The target is an archaeal TIGR00270 family protein: MQIIKKITRHLYLIHMRCEVCGNDFPKLIRAEIEGAELMVCPECAKLGKTLRDLPEPASSTHVMKRVSAPRIEEPPELIEDFGTEVKRARERLGLTREELAKKIFEKESLLVRIENNAFEPEEKIIRKLEKVLGIKLTK

The starting nanobody, numbered sequentially along the chain, is: QVQLQESGGGLVQPGGSLRLSCAASGTIVGDYYMGWYRQAPGKERELVASIFIDGDTKYAESVEGRFTISRDNVKNTLYLQMNSLKPEDTAMYYCRDHLDDSWGQGTQVTVSS

This is the structural model for those sequences.
């Protein structure tokens, strides 16, 4: 009956709505309940099987935070010749490709592609390289 | 804002020892690559020693076996122990985390008889 009232009350808190109980919460869990994958509160998650933190399309969009789509928060743009900068920094620090690959938990073959500008690494790998080499790779 | 303050330099005779310190604020020692650099009069700045996040260290050939880089995460401080000092080690010494392009004032090390 008072769905509108519950929604209005929780809109001021910028929260997400549990698909089982209908209440708003600051955080929801993706769970499988009776064969359906739902975003639910921790109490309702007990009714089913909690899914792990695999990519969560709904929670990654900031929809519940009143962030207007399509303000995709893209990672900062890579510098031109990012691979050349990675290679230069690695050599300046006296690291082999194998040593650097171990420090970032990646294969050496990936580093070869990155250093030759043949592969644009995902943001996680960019951040590891920046921290390990002490350089900036984004604009 | 990251701030790094070098200290511990001074005048020492050949064969002597000094320990340099780099007190950090606005960053956490151990979360990023850190290094010691030096610049002698009329020369370009050179990398002396490195400590990586995983604790590995690397040294310039000219100081290997004589210098030791280390860090103390409780004191948030980077160190350079310099033993068997030579006149060629005379330079201004700097620490850096490389997340900031600015260089501090450094600390002067002078090795002369």
């Amino acid at each position: 009956m008072q769905i509108i009232k519950k929604i209005t009350r929780h809109l001021y808190l910028i929260h997400m709505r549990c698909e089982v109980c209908g209440n708003d919460f600051p955080k929801l869990i993706r769970a499988e309940i009776e064969g359906a994958e739902l975003m639910v509160c921790p109490e309702c998650a007990k009714l089913g099987k909690t899914l792990r933190d695999l990519p969560e399309p709904a929670s990654s969009t900031h929809v519940m935070k009143r962030v207007s789509a399509p303000r995709i928060e893209e990672p900062p743009e890579l510098i031109e010749d990012f691979g050349t900068e990675v290679k230069r920094a690695r050599e300046r620090l006296g690291l082999t490709r194998e040593e650097l690959a171990k420090k970032i938990f990646e294969k050496e073959s990936l580093l070869v592609r990155i250093e030759n500008n043949a592969f644009e690494p995902e943001e996680k790998i960019i951040r590891k390289l920046e921290k390990v080499l002490g350089i900036k790779l984004t604009k | 804002q990251v701030q790094l303050q070098e200290s511990g330099g001074g005048l020492v005779q050949p064969g002597g020892s000094l320990r340099l310190s780099c007190a950090a604020s606005g960053t956490i020692v151990g979360d990023y690559y850190m290094g010691w650099y030096r610049q002698a009069p009329g020369k370009e700045r050179e990398l002396v020693a490195s400590i990586f996040i995983d604790g590995d260290t690397k040294y310039a050939e000219s100081v290997e076996g004589r210098f030791t880089i280390s860090r103390d995460n409780v004191k948030n401080t980077l160190y350079l122990q310099m033993n068997s000092l030579k006149p060629e080690d005379t330079a201004m010494y700097y620490c850096r985390d490389h997340l900031d392009d600015s260089w501090g004032q450094g600390t002067q090390v002078t090795v002369s008889s």

Every structure and outcome here comes from computation, not from experiment.

Relative to the starting design, is D54N a tighter or a looser binder? Asp54, in the nanobody's CDR2 loop, forms a salt bridge with the target's Lys103.

Result: Much looser, by prediction, and the mutant finds no reliable position on the target. Asparagine keeps roughly the shape of aspartate but drops its charge, which suggests that the attraction to Lys103 matters. The starting design remains the incumbent, the best so far.

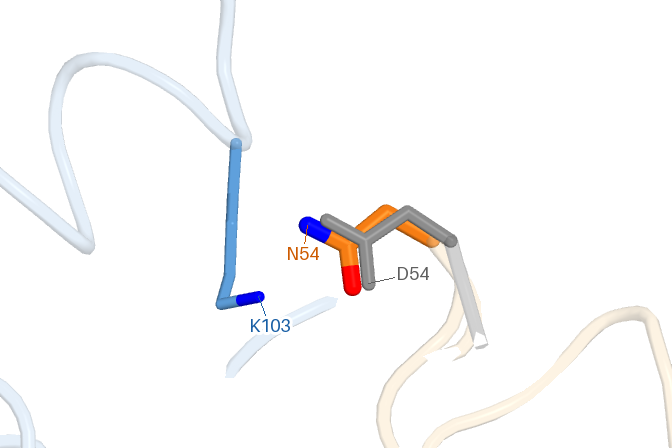
D54N laid onto the starting pose near Lys103, with the old side chain in gray, the new one in orange and the target in blue. Here and below, any dashes link polar atoms that lie close in one sampled model; the description keeps to bonds found in a majority of the models.

Is Y33V worth making? Tyr33, in CDR1, rests against the target's Leu93, Leu133 and Gly134, and its backbone hydrogen-bonds to the backbone of Lys131.

Result: Probably, yes. A gain in binding is predicted, and this mutant becomes the incumbent. Val33 keeps the hydrogen bond and packs against the target's Val132 and Leu133. A compact, branched side chain may fit this hydrophobic spot more easily than a large ring, and valine favors the extended backbone that often makes such bonds.

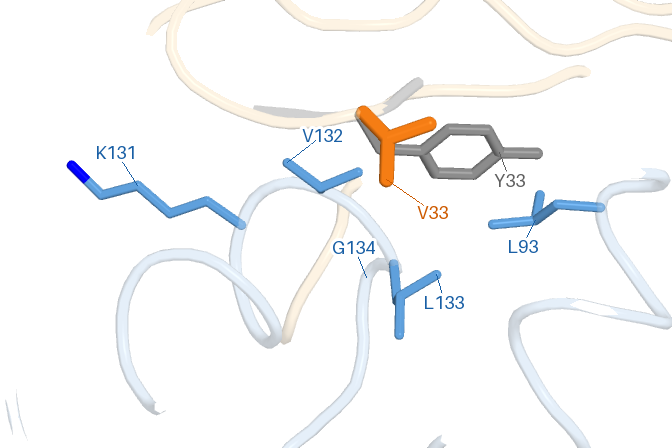
Y33V with the target's Leu93, Lys131, Val132, Leu133 and Gly134.

What does H98P do to binding? His98, in CDR3, lies against Gly134 in a loop of the target.

Result: Predicted binding is enhanced, and the change joins Y33V in the incumbent. Pro98 touches the same glycine, so the contacts alone don't explain the gain. Proline restricts its own backbone, and it may hold CDR3 in a shape that suits the target.

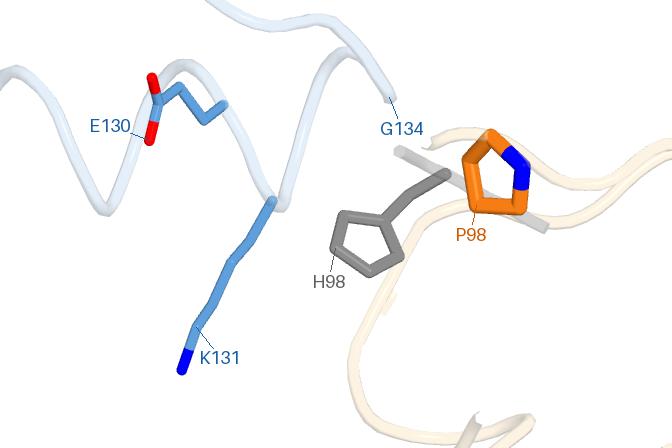
H98P beside the target's Glu130, Lys131 and Gly134.

Is P98T neutral as far as binding goes? It replaces the proline that now sits on the target's Gly134 with a small, polar residue.

Result: No, it is predicted to be highly detrimental, and Pro98 stays. The mutant has no dependable docked structure to inspect. Threonine gives up the ring's hold on the backbone, so the loss fits the idea that stiffness helps here.

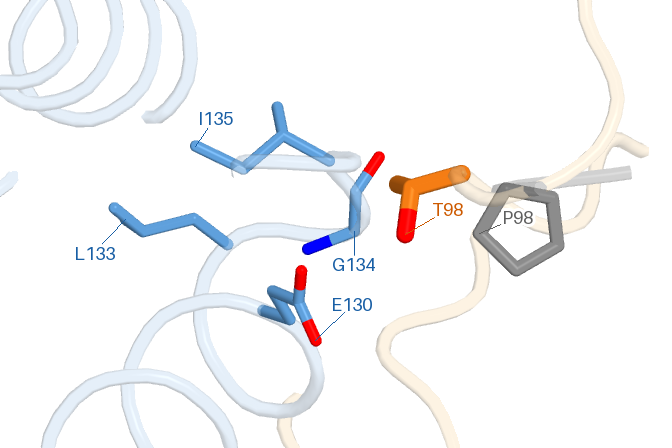
P98T laid onto the incumbent's pose, near the target's Glu130, Leu133, Gly134 and Ile135.

Does D54K tighten or loosen the incumbent's hold? This change reverses the charge of the CDR2 aspartate that pairs with the target's Lys103.

Result: The predicted hold is far looser, and the change is dropped. No trustworthy pose emerges. A lysine here would swap a salt bridge for two neighboring positive charges. Since neutral asparagine also fares badly, the position probably needs its negative charge.

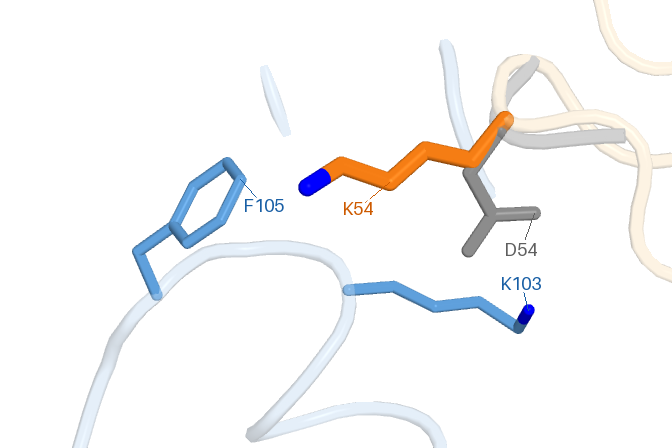
D54K placed on the incumbent's pose, with the target's Lys103 and Phe105.

Would I53W/P98M be worth a try? Ile53, in CDR2, packs against the target's Lys131 and Val132, while Pro98 touches Gly134.

Result: Probably not. Binding is predicted to fall steeply, so the incumbent stands. Trp53 touches Val132 but loses Lys131, and Met98 still meets Gly134. The binder's Lys58 gains a contact with Gly94, but Val33 loses its backbone hydrogen bond to Lys131. The bulky tryptophan may pry that region apart, although the missing proline could also be responsible.

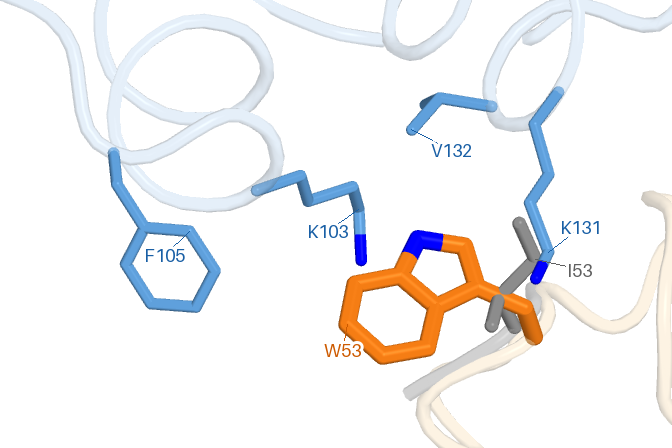
I53W with the target's Lys103, Phe105, Lys131 and Val132.

How does K58Y affect binding? Lys58, in CDR2, makes a salt bridge with the target's Glu99 and a hydrogen bond to the backbone of Gly94.

Result: Predicted binding is sharply reduced, with no convincing placement on the target, and Lys58 is kept. Tyrosine can donate a hydrogen bond, but it has no positive charge to offer Glu99, and its rigid ring probably cannot follow the path of a flexible lysine.

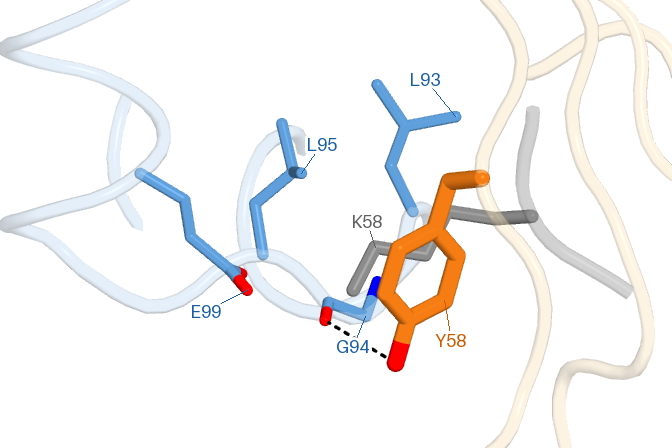
K58Y near the target's Leu93, Gly94, Leu95 and Glu99.

Is P98S a neutral change? Serine is small and flexible, and here it takes the place of the CDR3 proline resting on the target's Gly134.

Result: No, the computed penalty is large, and the incumbent is unchanged. How the mutant would dock is uncertain. Serine fares like threonine despite being smaller, which points to the loss of proline more than to crowding.

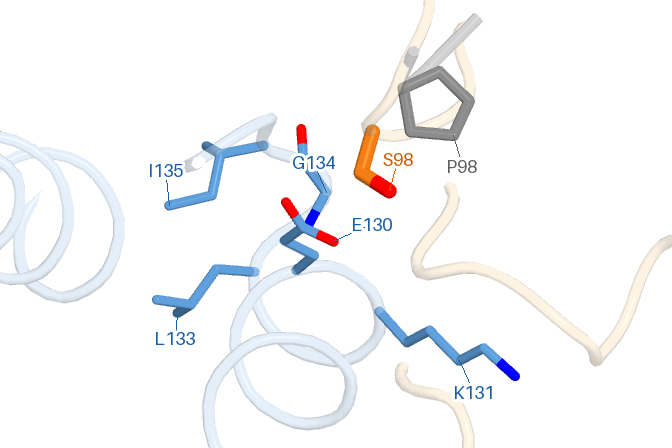
P98S set onto the incumbent's pose, among the target's Glu130, Lys131, Leu133, Gly134 and Ile135.

Is Y32R a tighter or a looser binder than the incumbent? Tyr32, in CDR1, packs against Lys131, a residue in one of the target's helices.

Result: Far looser, by prediction, so Tyr32 stays. The modelling settles on no reliable complex, which leaves the cause open. Arginine's broad, charged tip may be hard to accommodate in the place the ring occupies.

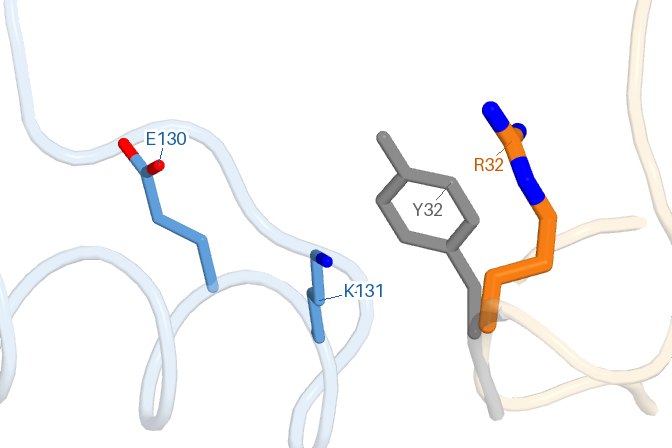
Y32R laid onto the incumbent's pose, beside the target's Glu130 and Lys131.

Is there anything to gain from F52I/D54R? In CDR2, Phe52 lies across the target's Leu93, Leu95 and Lys103, and Asp54 pairs with that same lysine.

Result: Probably not. A large fall in binding is expected, no credible pose appears, and both changes are discarded. Arg54 would put a positive charge beside Lys103, and isoleucine would probably cover the leucines less fully than a ring. Losing Asp54 is already costly alone, so this mutant says little about Phe52.

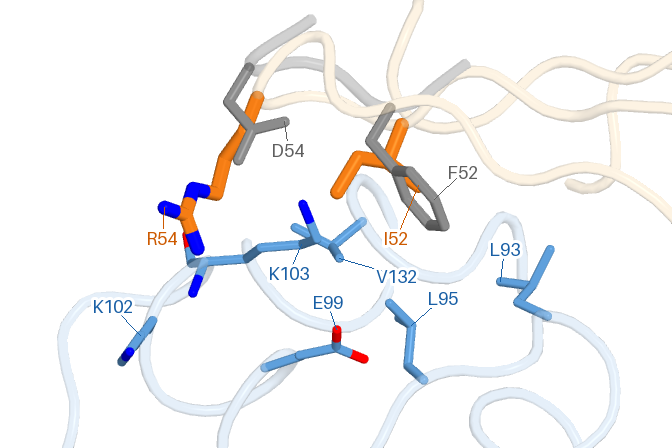
F52I/D54R on the incumbent's pose, with the target's Leu93, Leu95, Glu99, Lys102, Lys103 and Val132.

What is the consequence of I53M/D100Y for binding? Ile53 sits against the target's Lys131 and Val132, whereas Asp100, in CDR3, has no consistent contact with the target.

Result: Binding is predicted to improve, and both changes enter the incumbent. Met53 keeps both of isoleucine's partners, and Tyr100 makes no lasting contact either. The pose shifts, bringing the binder's Phe52 onto Val132 and leaving Val33 clear of Leu93. Methionine's flexible, nonpolar chain may permit a better fit, but position 100 could act indirectly, so neither change can take the credit.

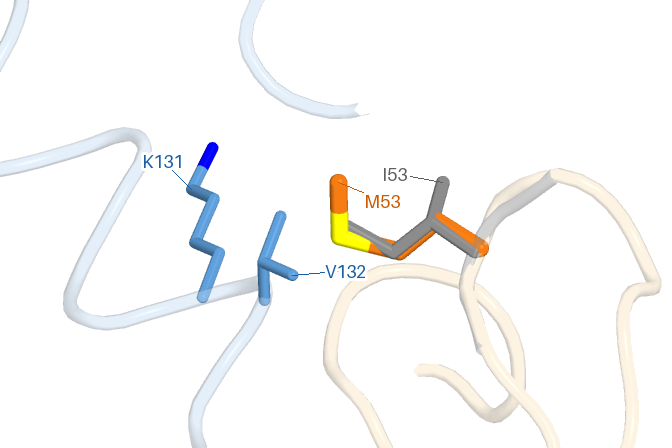
I53M with the target's Lys131 and Val132, the old binder laid onto the new pose.

Does Y32D/M53E leave binding as it is? Both changes put acids near the target's Lys131, which Tyr32 and Met53 each touch. Met53 also reaches Val132.

Result: No, it is predicted to do a great deal of harm, and neither change is kept. Asp32 still touches Lys131 but forms no salt bridge, and Glu53 loses steady contact with the target. The binder's Leu99 gains contacts with Glu130 and Gly134, evidently without making up the difference. Lost nonpolar packing is a plausible cause, though the two changes can't be separated.

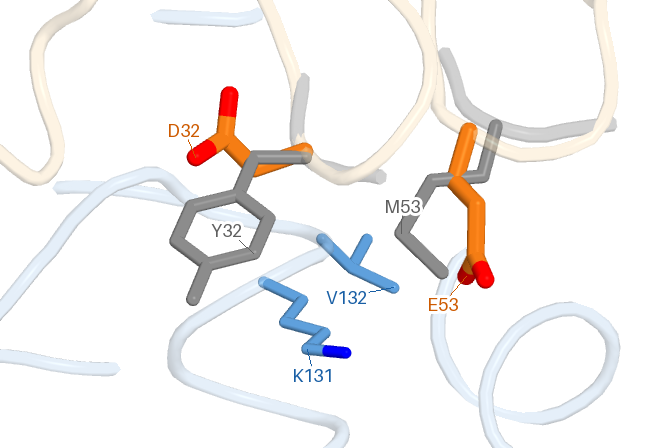
Y32D/M53E near the target's Lys131 and Val132.

Does Y32K make for tighter or looser binding? It trades the CDR1 tyrosine that leans on the target's Lys131 for a lysine.

Result: Tighter, by prediction, and this mutant is the new incumbent. Lys32 still packs on Lys131, perhaps through its carbon chain with the charged ends held apart. Elsewhere, the binder's Leu99 gains a contact with Glu130, while its Asp56 comes close to the like-charged Glu99 of the target. These contacts don't explain why lysine helps when arginine hurts. Its slimmer tip may matter, but arginine was tested before I53M/D100Y shifted the pose.

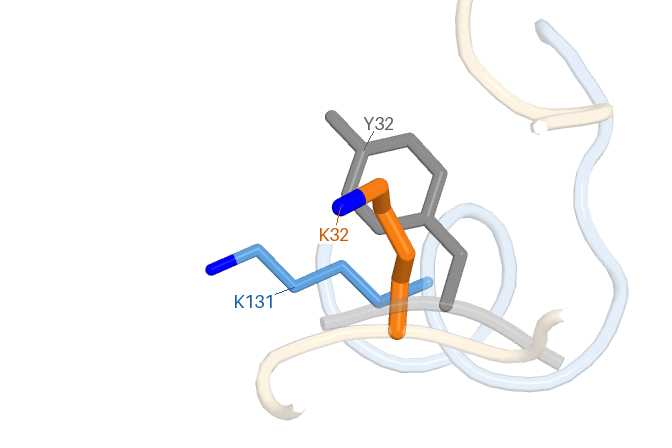
Y32K beside the target's Lys131.

Is P98Q worth making? Glutamine offers a longer, polar side chain where Pro98 meets the target's Gly134.

Result: Probably not, as binding is predicted to drop a long way. Pro98 is retained. Gln98 still touches Gly134, and the binder's Asp56 even moves away from the target's Glu99, so the contacts give no reason for the loss. The shape or stiffness that proline lends CDR3 remains the likeliest explanation.

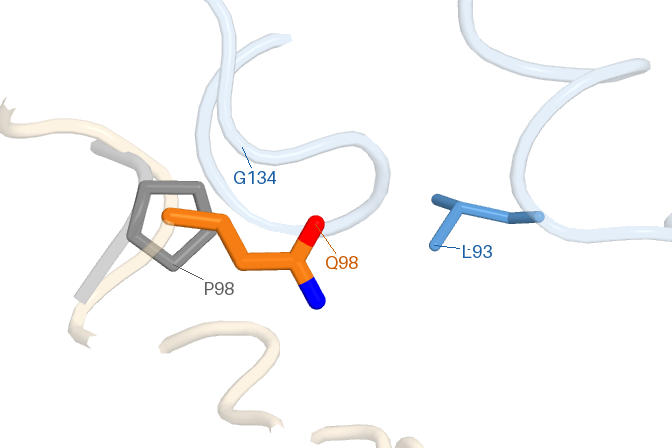
P98Q with the target's Leu93 and Gly134.

What happens to binding with M53D? In the incumbent, Met53 packs against the target's Lys131, and this change supplies a short, acidic side chain instead.

Result: Predicted binding is reduced, so Met53 stays. Asp53 does form a salt bridge with Lys131. The binder's Tyr37 and Ser50 also gain hydrogen bonds to the backbones of Arg92 and Leu93, respectively, and Val33 touches Leu93. But Lys32 loses Lys131, and Val33 loses both its backbone hydrogen bond and its contact with Val132. The new pairings seem to come at the expense of a more valuable fit along CDR1.

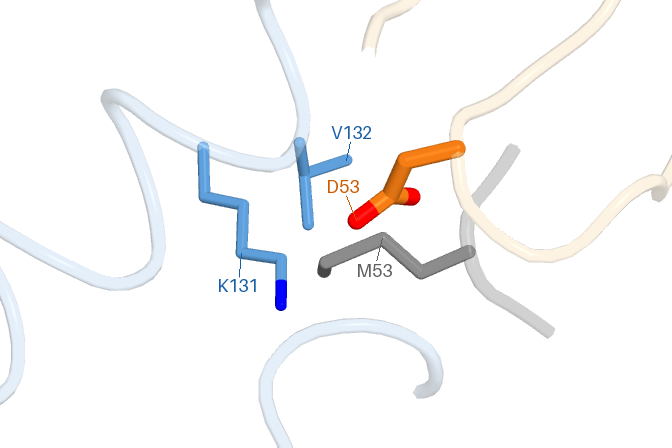
M53D with the target's Lys131 and Val132.

Is P98H neutral in the present design? It restores the starting histidine in place of the proline on the target's Gly134.

Result: No, the reversal is predicted to be very damaging, and the incumbent holds. His98 touches Gly134, and the binder's Asp56 is no longer close to the target's Glu99, just as with glutamine. Again the contacts don't account for the loss, but proline's computed advantage over histidine now appears in two different backgrounds.

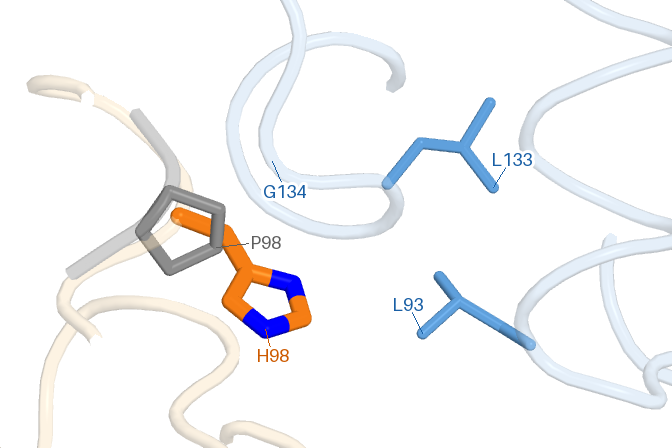
P98H near the target's Leu93, Leu133 and Gly134.

Is P98E tighter or looser than the incumbent? It puts a negative charge at the CDR3 position where proline contacts the target's Gly134.

Result: Looser, by prediction, though less severely than with glutamine or histidine. Pro98 stays. Glu98 keeps the Gly134 contact and makes a salt bridge with the target's Arg92. That arginine also gains a hydrogen bond with the binder's Tyr37, but ends up near the binder's like-charged Arg96. The salt bridge may repay part of the cost of losing proline.

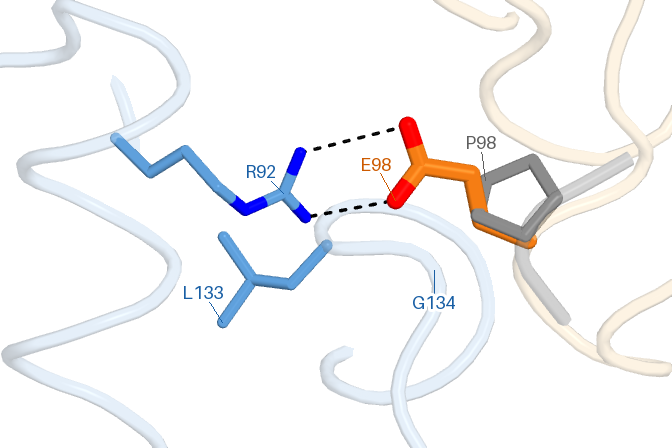
P98E with the target's Arg92, Leu133 and Gly134.

Would M53S/P98D pay off? It places short, polar side chains where Met53 touches the target's Lys131 and Pro98 touches Gly134.

Result: Probably not. Predicted binding falls a long way, the mutant's position on the target is unresolved, and the incumbent is kept. Serine offers little packing surface, and aspartate lacks both proline's rigidity and glutamate's reach. Either change could be responsible.

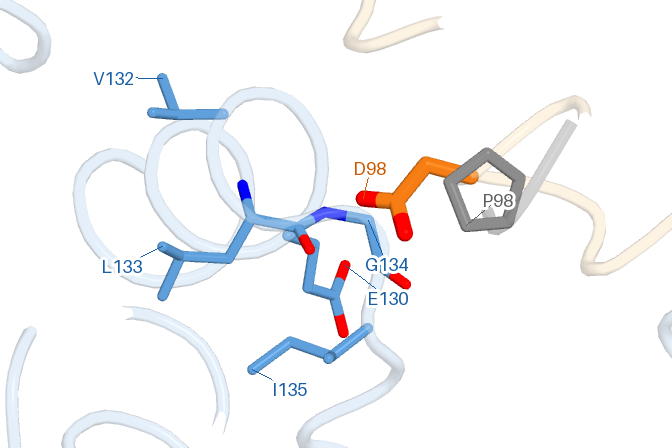
P98D laid onto the incumbent's pose, near the target's Glu130, Val132, Leu133, Gly134 and Ile135.

The best design overall carries Y32K/Y33V/I53M/H98P/D100Y. It has a confidently modelled interface and is predicted to bind far better than the starting nanobody.

Its sequence is: QVQLQESGGGLVQPGGSLRLSCAASGTIVGDKVMGWYRQAPGKERELVASIFMDGDTKYAESVEGRFTISRDNVKNTLYLQMNSLKPEDTAMYYCRDPLYDSWGQGTQVTVSS

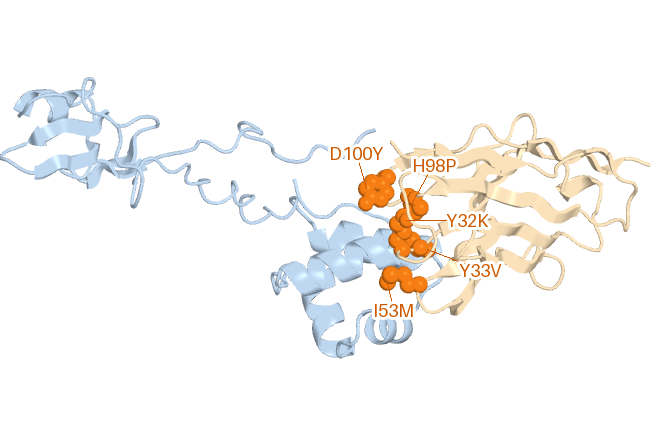
The final complex, with the target in pale blue, the binder in pale orange and the side chains that differ from the start as orange spheres.

So what does this target want from a binder? In CDR2, the predictions favor matched charges around a hydrophobic center. Asp54 and Asp56 pair with the target's Lys103, and Lys58 reaches Glu99 and the backbone of Gly94. Phe52 covers Leu93, Leu95 and Val132 and also touches Lys103. Positions 52 and 56 are never changed alone, so their importance is inferred from their contacts.

Around the target's Lys131 to Gly134, the predictions favor close packing and an intact backbone hydrogen bond from binder position 33 to Lys131. That means a compact valine at 33, a nonpolar chain such as methionine at 53 and, in the final setting, lysine at 32. In CDR3, proline at 98 beats every alternative tried, with Leu99 beside it resting on the target's Glu130, Gly134 and Lys136. Tyr100 has no established role.

The predictions argue against neutralizing or reversing the charge of Asp54, replacing Lys58 with tyrosine, putting arginine at 32 or an acid at 53, and giving up Pro98. They also counsel caution about chasing new salt bridges, since those gained at 53 and 98 both come with weaker predicted binding.